The starting design is a nanobody that lies against a response regulator from Campylobacter, touching it with all three CDR loops. Structures and effects on binding are all computed, not measured, and reflect how a structure prediction model rates each interface.

Target: MSNNILKNDLKIMLIEPNASSAEVEKALLEHISDVGHVLVQKNPLGALNLLRLSNSFSMIIAEINMPKINGFDFIKNLEKNDLLGIPVILMSADESLKDRAIEIGAFGFLQKPIYFADLKAMVEQAASMIL

Starting nanobody: QVQLQESGGGLVQAGGSLRLSCAASGHTSRINAMGWFRQAPGKEREFVGAIYFVSDYKSYADSVKDRFTISRDNAKNTVYLEMNNLKPEDTAVYYCAARGIGYGSSYDPDNYAYWGQGTQVTVSS

Folding the sequences together gives this model.
């Protein structure tokens, strides 16, 4: 099997309810050379619906602190809907949530504010898992 | 796809130490976490501890916390279980397990796709 990943072939689901944060995060992601598309969802229910209809997403990056269904609940819903194999990266300003995020199944955790180098490394690590 | 091989089991007196190794081979790039489980005769397989590769997060069962340590050799796809202050109730077959991307507790053996054959640890009083 070829190990070559075409530039701009990663499709990322970004779940972020804060519009200003989503704009910054999307822009950072789009500067990663392997990222081809970033689809922003403001709430996790919309994201779940899209994921049930399509399995083309390479990874999911989601804020933990969301109303009604938080990032932890979102991961549980992925499991319940048999949407396995999609790495989930959780984001939060609260670093104390890191251990819990990993234990419930997140691939990784990013503390806000998000720095480009940390985001790029995490995306590249997640991408290597889906090859 | 992924093969796991445990080593390092044996007979040890209570209070002693052992180091178990688990070497992974095959399609190891898809492994996100590796863990240790154990099974004593007549009992169900129980979680001992796990390590997540990207985060380096480590989780342990309460019964072994502070006595057992999991570590990883990044270059060799090998995970170690350092067992100190061993007790007779630690006597069991110890299994290495590995999982890819997936959700759910590291404590649940059903969340691990790959398993080794096991290595016997016997702790005498």
């Amino acid at each position: 099997m070829s190990n070559n990943i075409l530039k701009n072939d990663l499709k990322i689901m970004l779940i972020e309810p804060n519009a200003s944060s989503a704009e910054v995060e999307k822009a950072l992601l789009e500067h990663i050379s392997d990222v081809g598309h970033v689809l922003v969802q403001k709430n996790p229910l919309g994201a779940l619906n899209l994921l049930r209809l399509s399995n083309s997403f390479s990874m999911i990056i989601a804020e933990i602190n969301m109303p009604k269904i938080n990032g932890f609940d979102f991961i549980k819903n992925l499991e319940k809907n048999d949407l396995l194999g999609i790495p989930v990266i959780l984001m939060s300003a609260d670093e104390s949530l890191k251990d819990r995020a990993i234990e419930i199944g997140a691939f990784g955790f990013l503390q806000k504010p998000i720095y480009f180098a940390d985001l790029k490394a995490m995306v590249e690590q997640a991408a290597s898992m889906i090859l | 796809q992924v093969q796991l091989q445990e080593s390092g089991g044996g007979l040890v007196q209570a209070g002693g130490s052992l180091r178990l190794s688990c070497a992974a081979s095959g399609h190891t790039s898809r492994i996100n976490a590796m863990g240790w489980f154990r099974q004593a005769p007549g009992k169900e397989r129980e979680f001992v501890g796990a390590i997540y590769f990207v985060s380096d997060y480590k989780s342990y069962a309460d019964s072994v916390k502070d006595r057992f340590t999991i570590s990883r050799d990044n270059a060799k796809n090998t995970v170690y279980l350092e067992m100190n202050n061993l007790k007779p109730e630690d006597t069991a077959v110890y299994y290495c397990a590995a999982r890819g991307i997936g959700y759910g507790s590291s404590y649940d053996p059903d969340n691990y796709a790959y398993w080794g054959q096991g290595t016997q640890v016997t702790v005498s009083s």

Numbering runs sequentially along each chain, without an antibody scheme. In CDR3, Y103 nestles among target I75, L78, E79, L84, V88 and G105, while I101 rests on target G85, P87, F107 and M129. CDR2 covers the helix carrying target I102 and E103, and R30 in CDR1 reaches the target's C-terminus.

Each design applies swaps to the baseline, the best design so far, and is compared with it. Swaps are always in the binder, and target residues are marked as such.

## Design 1: Y52→R/G102→P

Y52 in CDR2 packs against target I102, and G102 in CDR3 grazes target G105. What happens with arginine and proline here?

Result: Predicted binding is far weaker, and the model cannot place the binder with confidence. A charge beside a hydrophobic residue or a stiffened loop could be responsible.

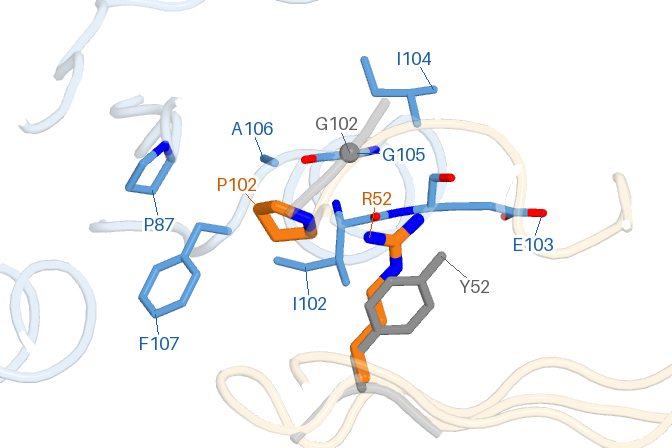
Y52→R/G102→P overlaid on the baseline pose near target I102, G105 and F107, with old side chains gray, new ones orange and target residues blue. These views use one predicted model apiece and draw its polar contacts as dashes; the text counts only contacts that most of the models share.

## Design 2: R30→A/Y57→W

R30 hydrogen-bonds to the backbone of target L131. Y57 in CDR2 lies on target D99, I102 and E103, hydrogen-bonding to the last. How do a shorter side chain and a larger ring fare?

Result: The pair is predicted to diminish binding. A30 only brushes target M129, and W57 keeps the packing but moves its hydrogen bond to target D99. Losing either original bond may be the cost.

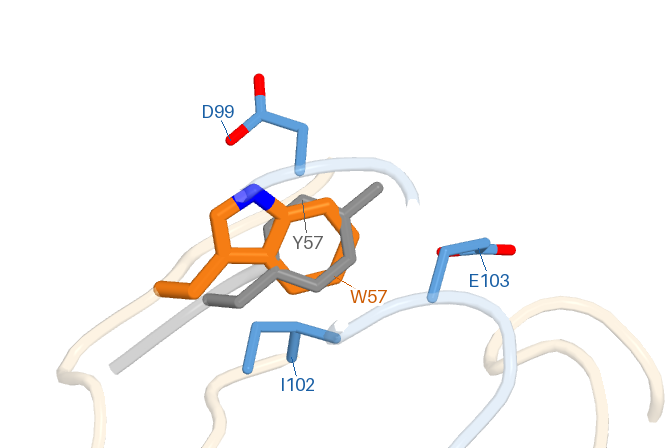
Y57→W beside target D99, I102 and E103.

## Design 3: G102→Q/Y103→N/S105→N

Y103 fills its pocket and hydrogen-bonds to the backbone of target L83 and I86. G102 and S105 skim target G105 and E103, respectively. What do three amides do in CDR3?

Result: The modelled interface deteriorates. N103 hydrogen-bonds to the backbone of target L83, L84 and I86 but packs only on target L84, and the other two add little. Polar bonds probably cannot replace the lost packing.

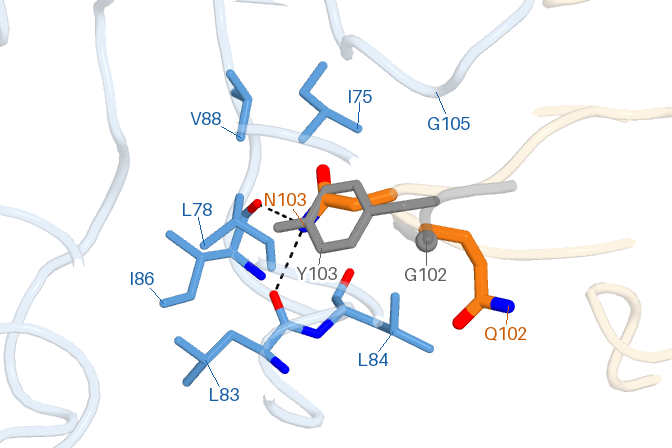
Y103→N/G102→Q near target L78, L83, L84 and I86.

## Design 4: I31→T/S55→L/Y103→R

I31 in CDR1 grazes target M129, S55 in CDR2 meets target I102, and Y103 occupies the pocket by target L78. How does changing all three loops play out?

Result: This is a much poorer predicted binder, with no reliable pose. Arginine in a largely hydrophobic pocket is a plausible cause, though the other swaps may contribute.

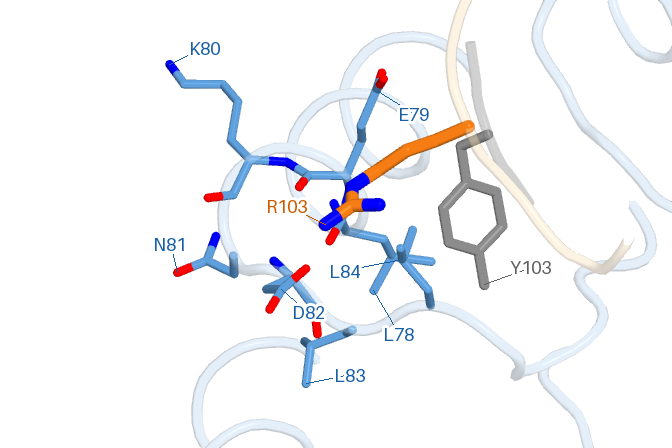
Y103→R overlaid on the baseline pose near target L78, E79 and L84.

## Design 5: Y103→V

Y103 reaches target L78 and V88 with its ring and bonds to the target backbone. What does a small hydrophobic side chain do instead?

Result: The swap is predicted to be harmful. V103 touches target I75, E79 and L84 but loses target L78, V88 and G105, along with the hydrogen bonds. R30's bond to the target goes too. Valine seems too short for this pocket.

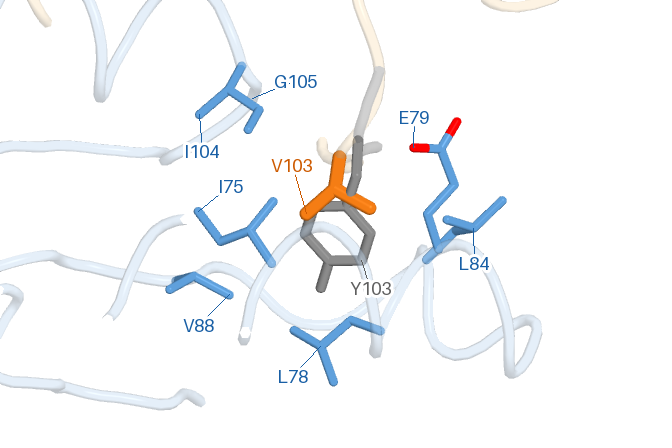
Y103→V among target I75, L78, E79, L84 and V88.

## Design 6: G102→R/Y103→L/S105→G

Y103 is again the main contact, with G102 and S105 only skimming the target. What about leucine, with arginine and glycine nearby?

Result: Predicted binding is stronger, and this becomes the baseline. L103 packs on target I75, L78, E79, L84 and G105, and forms a main-chain hydrogen bond with target L84. R102 and the new glycine make only glancing contact. Leucine's longer reach than valine may help, but the three swaps share the credit.

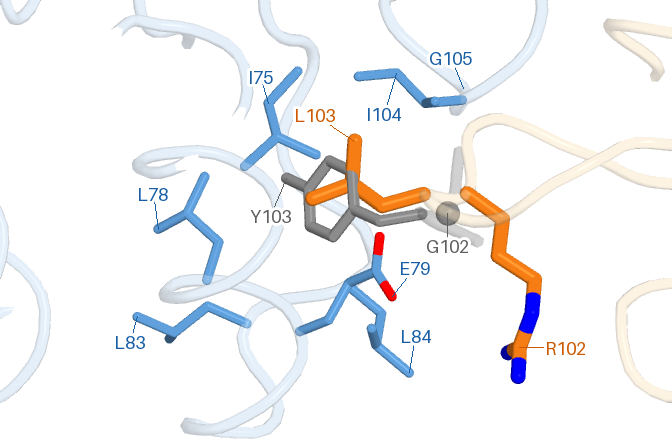
Y103→L/G102→R near target I75, L78, E79 and L84.

## Design 7: N32→L/Y52→H

N32 in CDR1 hovers at the edge of target F107 and M129, and Y52 leans on target I102. How do leucine and histidine compare?

Result: Together they are predicted to boost binding, and both are carried forward. L32 packs on target F107 and M129, a natural match for a hydrophobic side chain. H52 keeps target I102 and adds hydrogen bonds to the backbone of target A106 and F107. Either gain could explain the result.

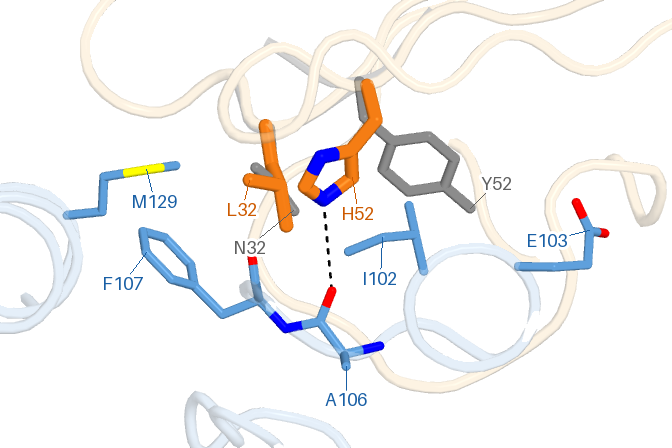
Y52→H/N32→L with target I102, A106, F107 and M129.

## Design 8: S55→A

S55 sits against target I102. Does its hydroxyl matter?

Result: The swap is predicted to be harmless, without a gain, so the baseline stays. A55 makes the same contact, although H52 loses its bond to target F107. The hydroxyl appears dispensable.

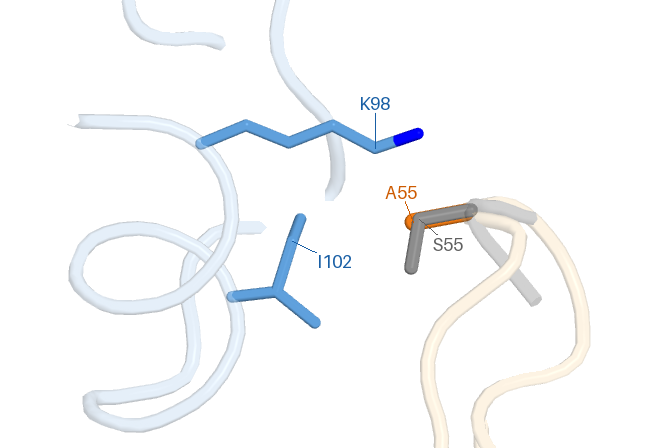
S55→A beside target K98 and I102.

## Design 9: H52→Y/L103→F

H52 bonds to the backbone of target A106 and F107, and L103 sits in the pocket by target L78. What follows from placing larger rings at both sites?

Result: The modelled interface deteriorates sharply, leaving no trustworthy pose. Tyrosine would forgo histidine's bonds, and phenylalanine may fit the altered loop poorly. Size alone is an unlikely explanation, since the starting design has tyrosine at both positions.

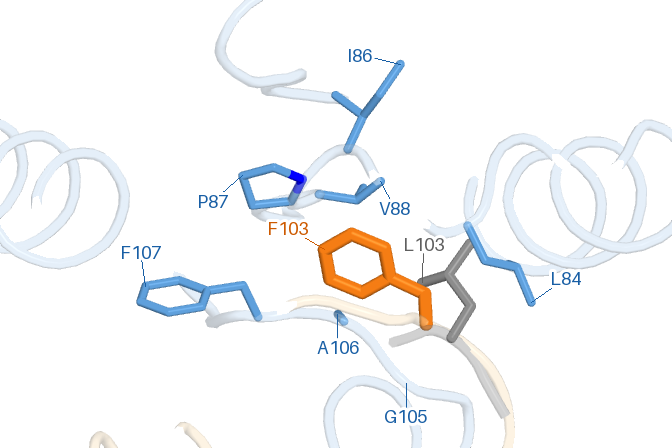
L103→F near target L84, I86, V88 and G105.

## Design 10: I101→T

I101 spans target G85, P87, F107 and M129. What changes with a smaller, polar side chain that is also branched?

Result: Predicted binding is much weaker. T101 hydrogen-bonds to the backbone of target G85 but no longer packs on target F107. L32 also loses target M129, and L103 its main-chain bond. Isoleucine's hydrophobic bulk probably supports the neighbouring contacts.

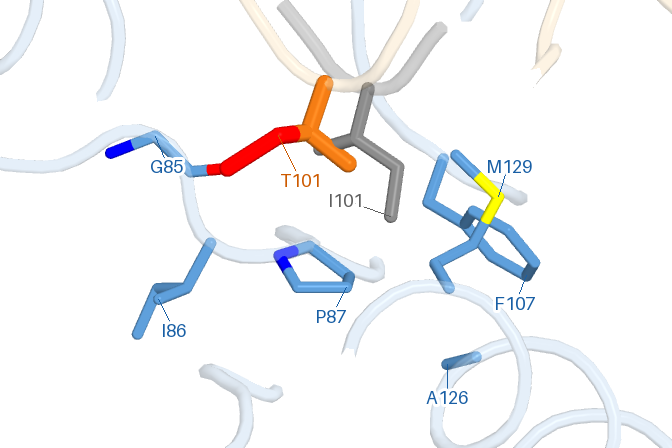
I101→T among target G85, P87, F107 and M129.

## Design 11: R102→F

In the current baseline, R102 packs on target L84. How does an aromatic ring do beside that leucine?

Result: It is predicted to be very harmful. F102 merely brushes target L84 and G105, while I101 loses target F107 and L103 loses its main-chain bond. The ring may displace the loop, disturbing the residues on either side.

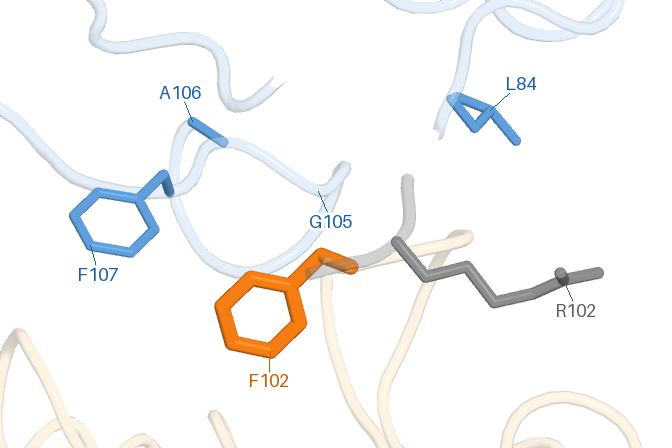
R102→F near target L84, G105 and F107.

## Design 12: S106→M

S106 in CDR3 hydrogen-bonds to target E103 through both side chain and backbone. What happens with a long, nonpolar replacement?

Result: The modelled interface improves, and M106 joins the baseline. It packs on target I102 and E103 and makes a main-chain hydrogen bond with the latter. Covering this helix face apparently outweighs serine's side-chain bond.

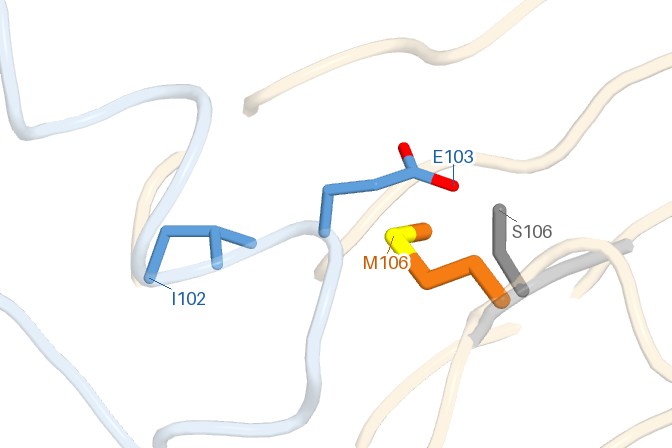
S106→M against target I102 and E103.

## Design 13: Y57→R/L103→K

Y57 lies over acidic target D99 and E103, and L103 contacts target I75, L78, L84 and V88. How are two positive charges received?

Result: They are predicted to diminish binding severely, and the binder's placement becomes uncertain. Arginine might suit the acidic patch, so lysine in the hydrophobic pocket is the likelier problem, though neither is tested alone.

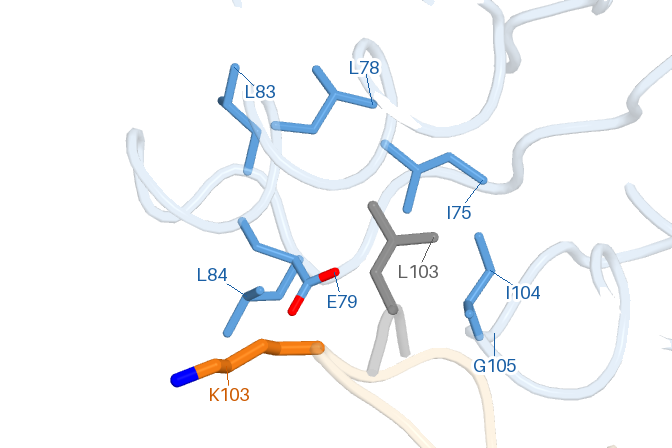
L103→K overlaid on the baseline pose near target I75, L78, E79 and L84.

## Design 14: S29→I

S29 in CDR1 only just reaches target M129. What does a larger hydrophobic side chain do?

Result: Predicted binding is essentially unchanged, and the swap is not kept. I29 grazes target S128 and M129, probably too far out on the rim to bury much surface.

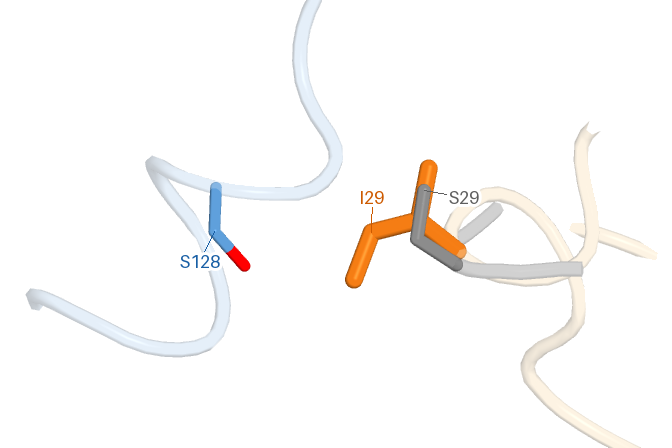
S29→I beside target S128.

## Design 15: Y107→F

The binder's Y107 in CDR3 lightly touches target E103. What is the effect of removing its hydroxyl?

Result: The swap is predicted to be neutral, so tyrosine stays. Phenylalanine makes the same faint contact, suggesting that the hydroxyl contributes little.

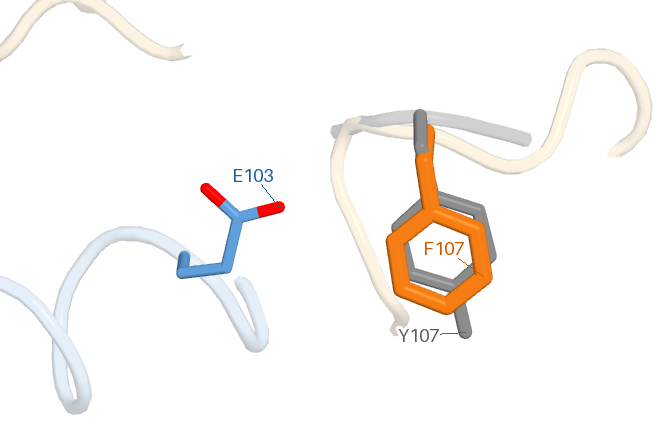
The binder's Y107→F beside target E103.

## Design 16: I101→V/L103→P

I101 covers the patch around target P87 and F107, and L103 fills its pocket while bonding to the target L84 backbone. How do two smaller nonpolar residues fare?

Result: This is a poorer predicted binder, and it is dropped. V101 keeps most of its packing, but P103 holds only target L78 and V88 and loses the bond to target L84. New hydrogen bonds form elsewhere in CDR3, while binder D108 comes near the like-charged target E79. Proline's short reach and missing backbone NH may explain the decline.

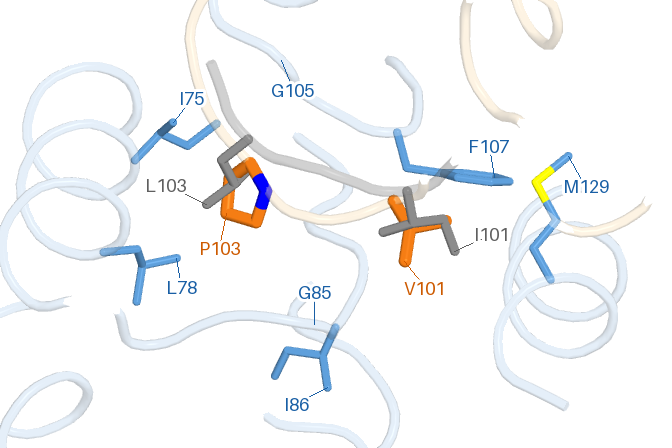
L103→P/I101→V near target I75, L78, F107 and M129.

## The best design

Design 12 is the best overall, carrying N32→L/Y52→H/G102→R/Y103→L/S105→G/S106→M. Its predicted binding is far stronger than the starting design's, and its interface is modelled with confidence.

Final nanobody: QVQLQESGGGLVQAGGSLRLSCAASGHTSRILAMGWFRQAPGKEREFVGAIHFVSDYKSYADSVKDRFTISRDNAKNTVYLEMNNLKPEDTAVYYCAARGIRLGGMYDPDNYAYWGQGTQVTVSS

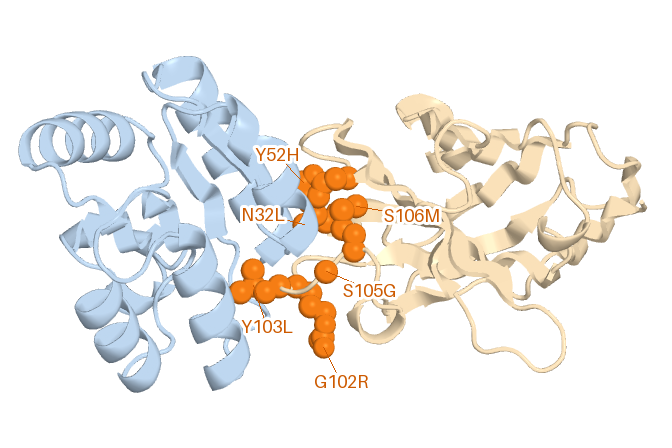
The final complex, with the target pale blue, the binder pale orange and side chains that differ from the start as orange spheres.

## What this target wants

The predictions favor hydrophobic packing supported by hydrogen bonds to the target's backbone, with CDR3 at the centre. Binder position 103 suits a side chain long enough to fill the pocket of target I75, L78, L84 and V88, with leucine in the best design. Position 101 favors isoleucine against target P87, F107 and M129, with L32 alongside. Between 101 and 103, arginine is much preferred to phenylalanine.

On the helix carrying target I102 and E103, the predictions favor methionine at binder position 106. The best design also has H52 bonding to the nearby target backbone and Y57 to target E103, though neither is tested alone. The modest swaps at binder positions 29, 55 and 107 make little predicted difference.

The predictions argue against threonine at binder position 101 and against short or positively charged side chains at 103, although the charges are only tried alongside other swaps. At those two positions, new hydrogen bonds do not appear to make up for lost hydrophobic contact.